Client: The target is a putative nucleic acid-binding Zn ribbon protein from Leucobacter.

Target sequence: MLESVVVDMGWSSELEQARIIEEWPAFVGTATAEHTTVTGIRDGVLEIQCDSTTWATELRRLRAEMLTRLLTEYPDSEIRDLRFRAPGAPSWRHGPRVVPGRGPRDTYG

Starting antibody Fv: VH: QVQLVQSGAEVKKPGASVKVSCKAFGYTFTKAATHWVRQAPGQGLEWVGWIRMDSGKINYAQKFQGRVTMTRDTSISTAYMELSRLRSDDTAVYYCARPGEGNIHPAIWGQGTMVTVSS VL: DIQMTQSPSSVSASVGDRVTIACRASESVSALLNWYQQRPGKAPQLLIYALSTLQSGVPSRFSGSGSGTDFTLTINSLQPEDFATYYCQQYYNNLYTFGGGTKLEIK

Modelled complex:
């Protein structure tokens, strides 16, 4: 019965996704955690905002290795990819302060 | 030292079932899947599926859906693969494999179990 | 399921040669690609995981590379112990698919 209850956690994907967000600093380490924020999980993609283009570029180089570690630690999470966003991707949908009918030019690195 | 020891060779007739066992020694990574991979004589590797030892969650290759059943007994650290409605092209060596520590990839392999299906 | 195609199916080479083995996926696998070595009569051994990361104990003459759907294993100075069959394997979405293998034979 106790073993059956543990195995029957039918919400293990949602639990593990929530744990990824909570445990992000421990997973990536303090230095990386100071420069990254998990912004969500969308369609199995873990989205991470970086505070510099340098951090985004370097983490993208490590994406496959990080994803492999993530699948090891959170095998029920149903995560299929990581996305690292650089700063400087402004929302062109932001209020009347943007010029109507023209989005900002994409300058992503 | 981590070892996977499989059950002995089997000879079966078409239409029968076979159940292969895979016992782990010295292995402590409880979230790891046990993978089953087969290799027909002179042929390449073919992934059959995996089973999680902690939960019993399974994932099968589409080719084997409906004919394969994977189970485990955590009290003796043993995984099982049963293949039903055997046919001659199921003749193969069946390997179990588990990840090494800190990884999800099959890295530690059993010795293989020869299953021969013949009339 | 994602299909993996390897080429060539076999290659003959001499000790000291540089050998490349290609692997193509039917769709993107997000660089979640492994390479295995299998010597005759033995179980496979993991060489490379996550596209390019060498498994512990694997000599640096082995390297993996690629992007999108096209992947390559390179052996930069073939040694006698390297004559074996090599398999790529993708693991995207916790589904595993091997390529058909490439047999590396001594010339």

Consultant: Every structure and outcome here is predicted, and none is measured.

Client: With each chain numbered sequentially, the first mutant is VH I104L, in CDR-H3. Ile104 rests against the target's helical residues Leu71 and Thr72. What happens?

Consultant: Predicted binding is greatly reduced, and the antibody has no reliable placement on the target. Leucine is as large and hydrophobic as isoleucine but branches farther from the backbone, so shape probably matters here.

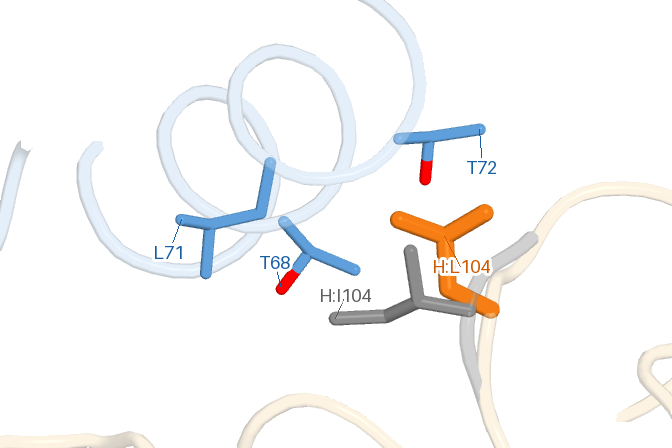
VH I104L, with the old side chain in gray, the new one in orange, and target Thr68, Leu71 and Thr72 in blue. In every panel, a dashed line is a polar contact in that particular model; some don't hold up in repeat predictions, and the text doesn't count them.

Client: Next is VH S55F + VH G102K + VL S30I. VH Ser55 grazes target Val7, and VH Gly102 grazes Thr72. VL Ser30, in CDR-L1, hydrogen-bonds to target Asp81 and, through its backbone, to Arg63.

Consultant: Predicted binding is essentially unchanged, so the starting sequence remains the working design. VH Phe55 brushes target Glu3, VH Lys102 brushes Thr68 and Thr72, and VL Ile30 makes no lasting contact. The serine's bonds seem dispensable, unless the other mutations compensate.

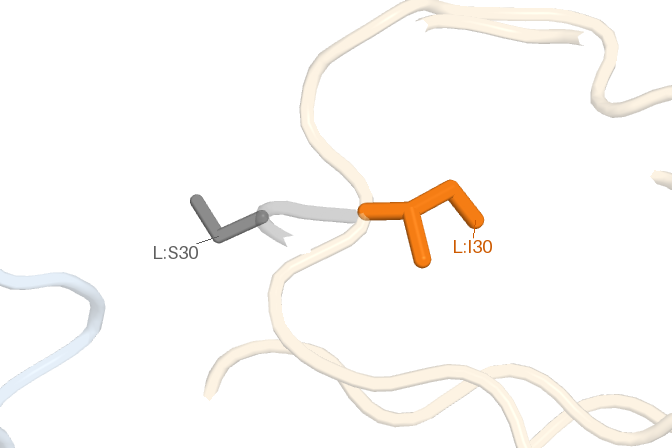
VL S30I, with no target residue near enough to be drawn.

Client: What about VH N103H? This CDR-H3 asparagine lightly touches target Thr68 and Thr72.

Consultant: It reduces predicted binding, and the modelled complex becomes uncertain. Such light contacts don't explain that, though the loop may accommodate a ring poorly.

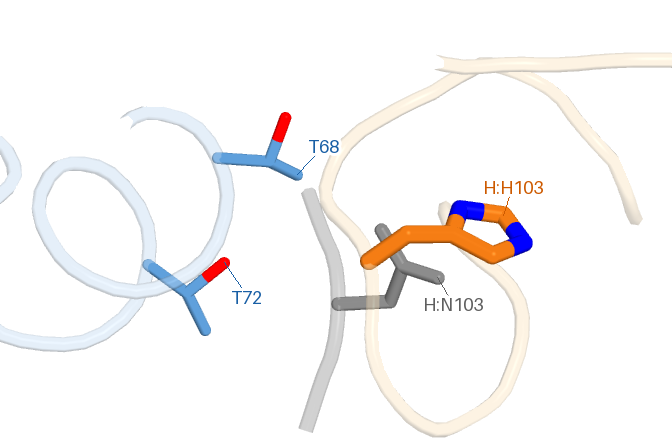
VH N103H beside target Thr68 and Thr72.

Client: In CDR-L3, VL Asn93 just reaches target Arg80, and VL Asn94 just reaches Pro75. How does VL N93D + N94K fare?

Consultant: Predicted binding is greatly improved, and this becomes the working design. Asp93 lies against target Arg80, and Lys94 hydrogen-bonds to the backbone of target Pro75. VH Ile104 also gains packing with target Thr68, and VL Ala50 with Glu65. An acid plausibly suits the nearby arginine, while lysine has the length to reach the target loop, but this mutant cannot separate their contributions.

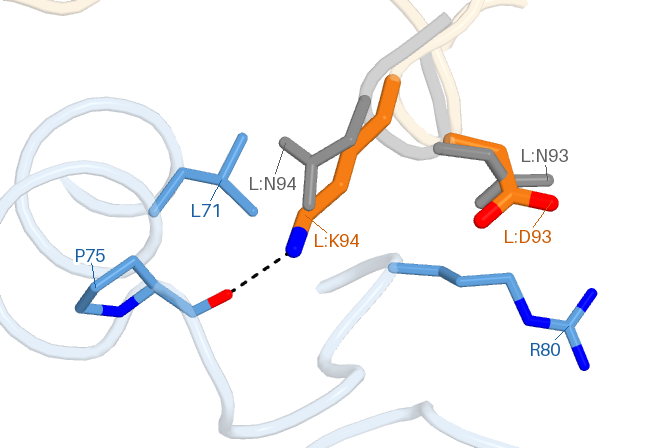
VL N93D + N94K with target Leu71, Pro75 and Arg80.

Client: Then comes VL K94G, replacing the lysine that bonds to the backbone of target Pro75.

Consultant: Predicted binding is sharply reduced, with no dependable bound arrangement. This single change shows that the position matters. Glycine may both lose the reach to the target and make CDR-L3 too flexible.

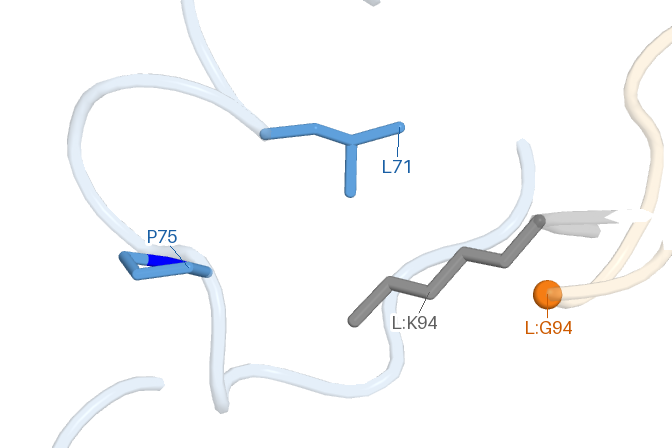
VL K94G near target Leu71 and Pro75.

Client: And VH K31M + N103Q + I104F? Lys31, in CDR-H1, skims target Pro75 and Asp76. VH Asn103 skims target Thr72, and VH Ile104 sits against Thr68, Leu71 and Thr72.

Consultant: There is a large reduction in predicted binding, and no convincing complex emerges. A phenyl ring may fit poorly where even leucine is disfavored, although either accompanying mutation could contribute.

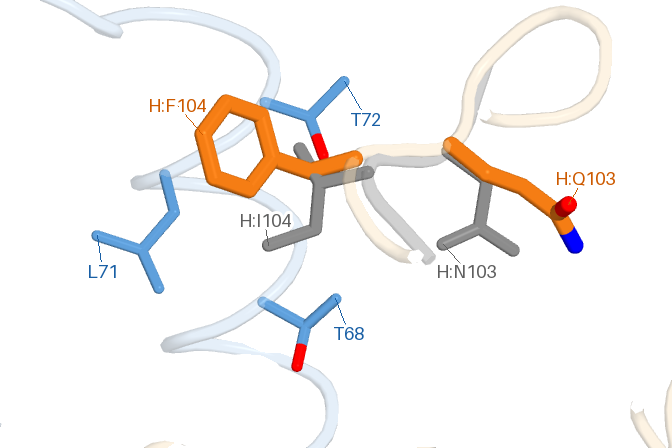
VH I104F + N103Q with target Thr68, Leu71 and Thr72.

Client: Next is VH T34S + VH H105F + VL L51D. VH Thr34, in CDR-H1, has no stable target contact. VH His105, in CDR-H3, leans on target Thr68, and VL Leu51, in CDR-L2, grazes Ala64.

Consultant: Predicted binding is improved, and all three join the working design. VH Phe105 only brushes target Thr68, while VH Ser34 and VL Asp51 hold no steady contact. VH Ile104 loses its packing with Thr68, and VL Lys94 loses its bond to Pro75, so that bond is probably not the lysine's whole value. The contacts don't explain the gain.

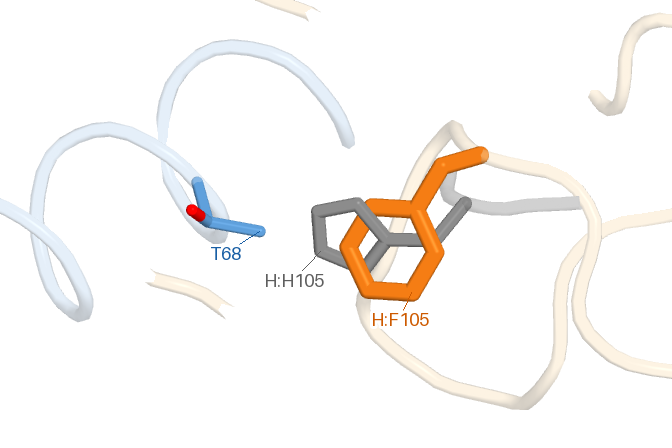
VH H105F beside target Thr68.

Client: What does VL Y92K do? This CDR-L3 tyrosine both packs against target Arg80 and hydrogen-bonds to it.

Consultant: It greatly reduces predicted binding. Lys92 puts a positive charge close to the arginine, and VL Leu32 loses its packing with target Ala64. VL Asp93 gains a salt bridge to Arg80, but repulsion and the loss of the ring probably outweigh it.

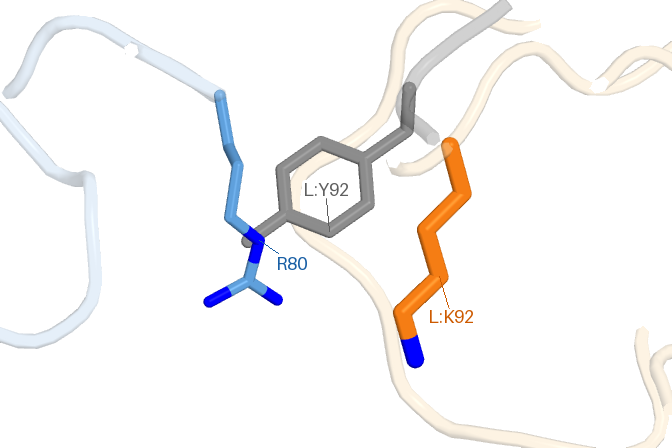
VL Y92K beside target Arg80.

Client: How about VL S30Q + A50H? Ser30 bonds to target Arg63 and Asp81, and VL Ala50, in CDR-L2, sits against target Ala64.

Consultant: Predicted binding is strongly reduced, and the antibody's position is unresolved. Histidine might crowd the close approach between two alanines, but its effect cannot be separated from the glutamine's.

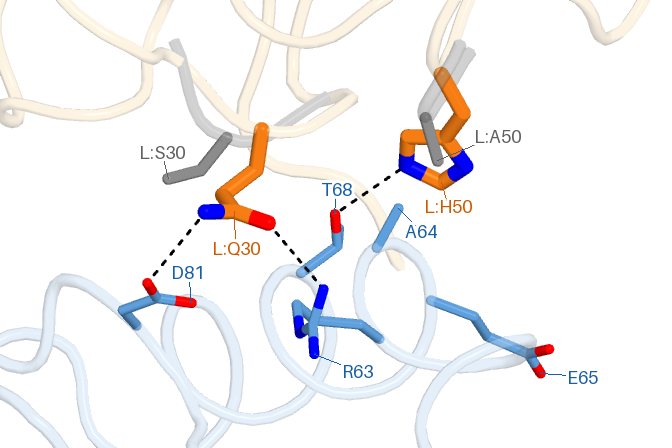
VL S30Q + A50H with target Arg63, Ala64, Glu65, Thr68 and Asp81.

Client: VL V29T changes a CDR-L1 valine that has no persistent contact with the target. What follows?

Consultant: Predicted binding is improved, so Thr29 enters the working design. It makes no persistent contact either, leaving the gain without a direct explanation. Threonine keeps valine's branched shape and adds a hydroxyl, which might adjust how the loop presents its neighboring residues.

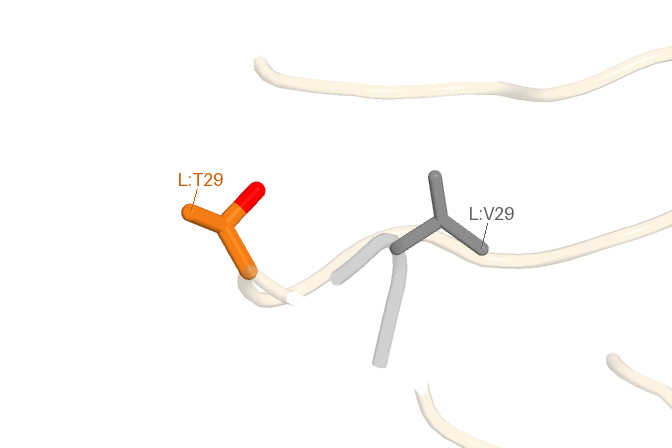
VL V29T, with no target residue close enough to be shown.

Client: Next is VH N103L + VL S30N + VL Y49S. VH Asn103 grazes target Thr68 and Thr72. VL Ser30 now bonds to the backbone of target Arg80 and lies against Asp81. VL Tyr49, a framework residue, rests on target Thr68.

Consultant: Together they greatly reduce predicted binding. VL Asn30 packs and hydrogen-bonds with target Arg63 and Asp81, but VH Leu103 only skims Thr72, and VL Ser49 loses touch with the target. Removing the tyrosine's broad surface from the helix is a plausible cause, though it is not isolated.

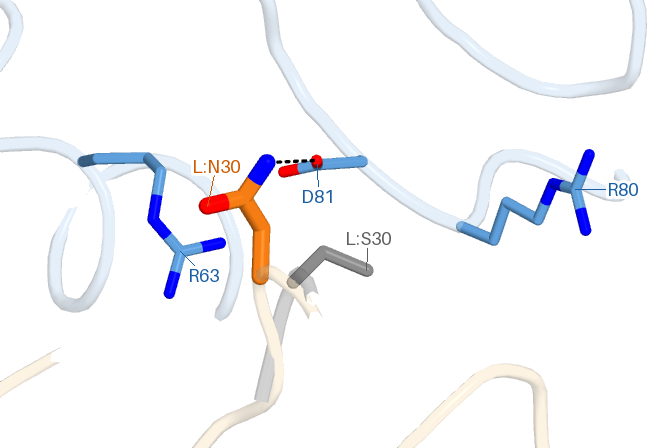
VL S30N with target Arg63, Arg80 and Asp81.

Client: What about VL Y49H + A50W, where the tyrosine meets target Thr68 and the alanine meets target Ala64?

Consultant: Predicted binding is reduced. VL Trp50 spreads over target Ala64, Glu65 and Thr68 and hydrogen-bonds to Thr68, and the backbone of VL Ser30 gains a bond to Arg63. However, VL His49 has no stable contact, and VH Ile104 loses its packing with target Thr72. The bulky tryptophan may gain its contacts at the expense of the surrounding fit, or the tyrosine may simply be missed.

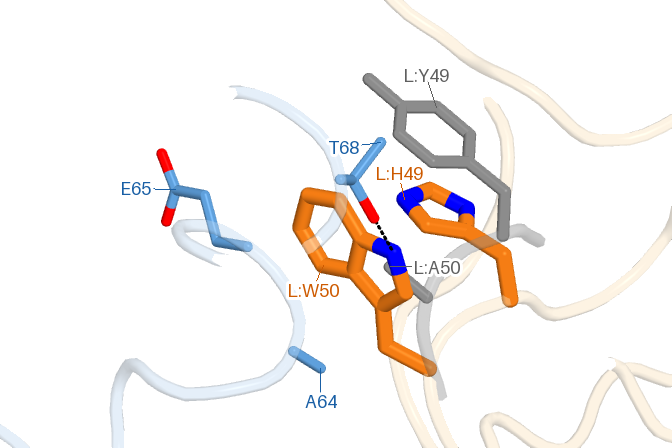
VL Y49H + A50W with target Ala64, Glu65 and Thr68.

Client: VH Lys57, in CDR-H2, forms a salt bridge with target Asp76. What happens with VH K57H?

Consultant: Predicted binding is about the same, and the working design keeps lysine. His57 makes no lasting contact, so the bridge appears to add little, perhaps because VH Arg52 also pairs with that aspartate.

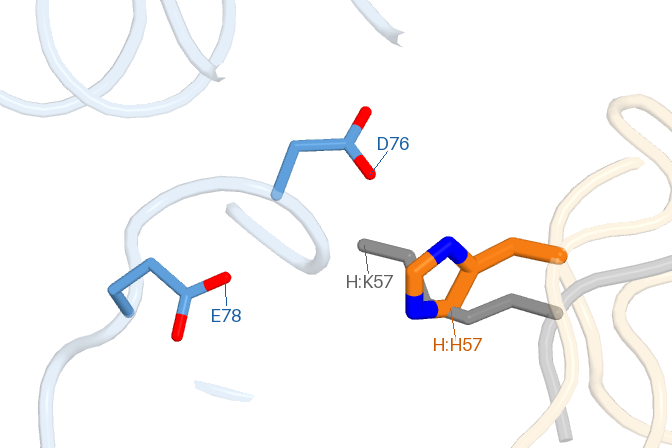
VH K57H near target Asp76 and Glu78.

Client: And VH K57T + VL L32V? This changes the same lysine, along with a CDR-L1 leucine that lies against target Ala64 and Leu67.

Consultant: The pair leaves predicted binding effectively unchanged and is not carried forward. VH Thr57 loses the bridge, and VL Val32 retains only Ala64. New backbone hydrogen bonds, from VH Gly102 to target Thr72 and from VL Ser30 to target Arg63, may offset the smaller hydrophobic patch.

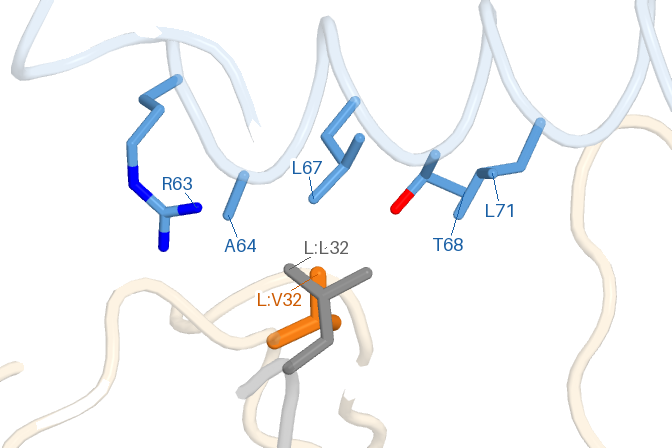
VL L32V with target Arg63, Ala64, Leu67, Thr68 and Leu71.

Client: Next is VH A32S + VH N103S + VL D93S. VH Ala32, in CDR-H1, has no regular target contact, VH Asn103 brushes target Thr68 and Thr72, and VL Asp93 packs against Arg80.

Consultant: Here predicted binding is reduced. VH Ser32 still lacks a contact, VH Ser103 brushes only Thr72, and VL Ser93 keeps the packing with Arg80. Losing the negative charge beside the arginine could be responsible, as could a change in CDR-H3.

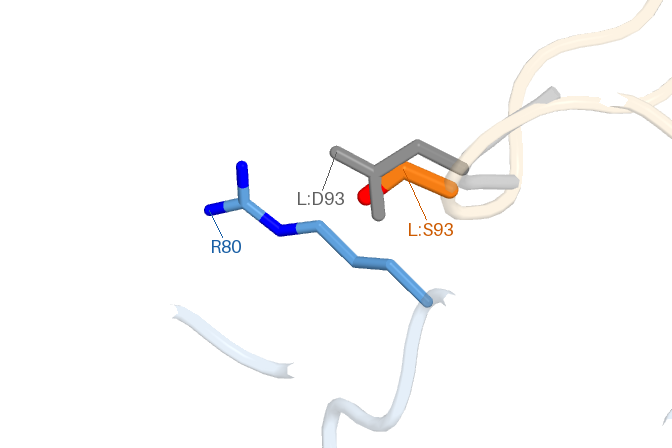
VL D93S beside target Arg80.

Client: How does VL L32F + D93W do? The leucine contacts target Ala64 and Leu67, and the aspartate contacts target Arg80.

Consultant: Predicted binding is greatly reduced. Yet VL Phe32 keeps both partners, VL Trp93 covers target Glu78, Ile79 and Arg80, and the VL Ser30 backbone gains a bond to Arg63. The contacts alone don't account for the drop; excess bulk or the missing charge might.

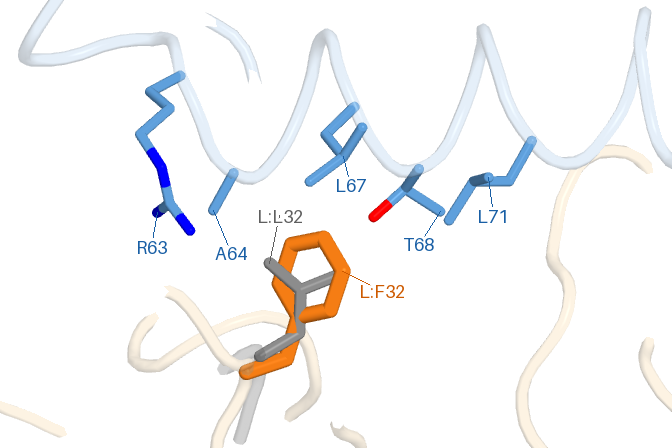
VL L32F with target Arg63, Ala64, Leu67, Thr68 and Leu71.

Client: What of VH K57N + VL S30W + VL Y91M? VH Lys57 pairs with target Asp76, VL Ser30 meets Asp81 and the Arg80 backbone, and VL Tyr91, in CDR-L3, presses against target Leu71.

Consultant: This combination reduces predicted binding. VH Asn57 loses the bridge to Asp76, although VH Lys31 gains one. VL Trp30 lies against target Arg63 and Asp81, with a backbone bond to Arg63. VL Met91 hardly reaches Leu71, and VL Tyr92 loses its hydrogen bond to Arg80. Since other replacements of VH Lys57 are tolerated, the VL mutations are the likelier cause.

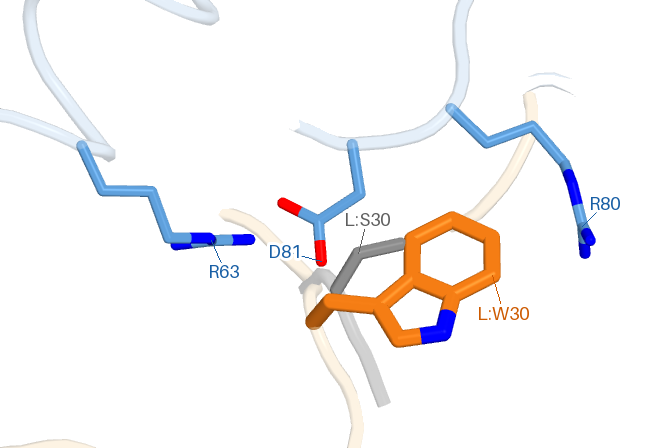
VL S30W with target Arg63, Arg80 and Asp81.

Client: And VH R52W + VL Y91T? VH Arg52, in CDR-H2, rests on target Pro75 and forms a salt bridge with Asp76, while VL Tyr91 contacts target Leu71.

Consultant: Predicted binding is severely reduced, with no trustworthy placement of the antibody. The mutant removes both a charge partner for the target loop and an aromatic ring against the helix, and either loss could matter.

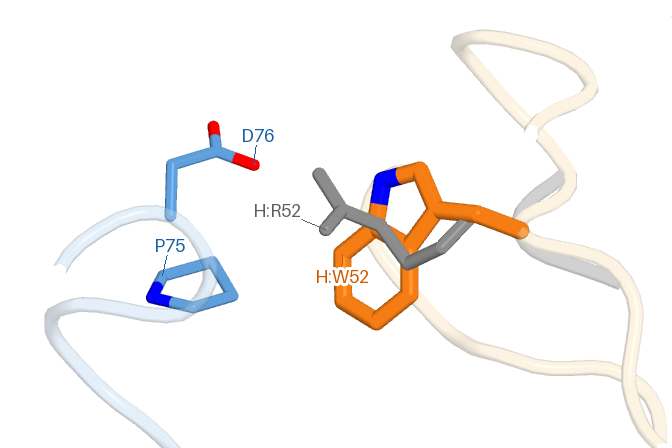
VH R52W with target Pro75 and Asp76.

Client: Which design comes out best overall?

Consultant: It is the working design carrying VH T34S + H105F and VL V29T + L51D + N93D + N94K. Its predicted binding is greatly improved over the start, and its interface is modelled with confidence.

Final sequence: VH: QVQLVQSGAEVKKPGASVKVSCKAFGYTFTKAASHWVRQAPGQGLEWVGWIRMDSGKINYAQKFQGRVTMTRDTSISTAYMELSRLRSDDTAVYYCARPGEGNIFPAIWGQGTMVTVSS VL: DIQMTQSPSSVSASVGDRVTIACRASESTSALLNWYQQRPGKAPQLLIYADSTLQSGVPSRFSGSGSGTDFTLTINSLQPEDFATYYCQQYYDKLYTFGGGTKLEIK

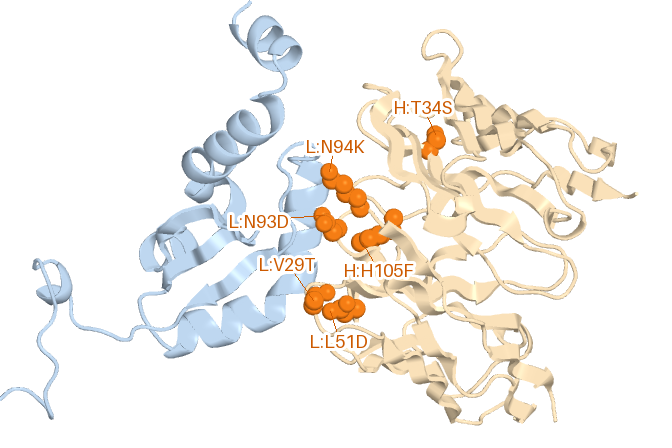
The whole final complex, with the target in pale blue, the binder in pale orange, and side chains that differ from the start as orange spheres.

Client: So what does this target want from a binder?

Consultant: Along the target's helix, the predictions favor closely fitting hydrophobic and aromatic side chains. VH Ile104 meets Leu71 and Thr72, VL Tyr91 meets Leu71, VL Tyr49 meets Thr68, and VL Leu32 meets Ala64 and Leu67. The small VL Ala50 also sits on Ala64, joined in the final model by VL Asp51.

Along the target's loop, they favor complementary charges and hydrogen bonds. VH Arg52 pairs with Asp76, VL Lys94 ends up in a salt bridge with Glu78, and VL Tyr92 and Asp93 engage Arg80. Single mutations give the clearest support for VH Ile104, VL Tyr92 and VL Lys94, and also favor VH Asn103 and VL Thr29 despite their slight or absent contacts. The other preferences rest on combined mutations, and VH position 57 appears permissive.

The predictions argue against a positive charge at VL 92, glycine at VL 94, or a differently shaped side chain at VH 104. More tentatively, they disfavor replacing the VL tyrosines at 49 and 91 or putting large rings at VL 32, 50 and 93, even where those rings touch more of the target.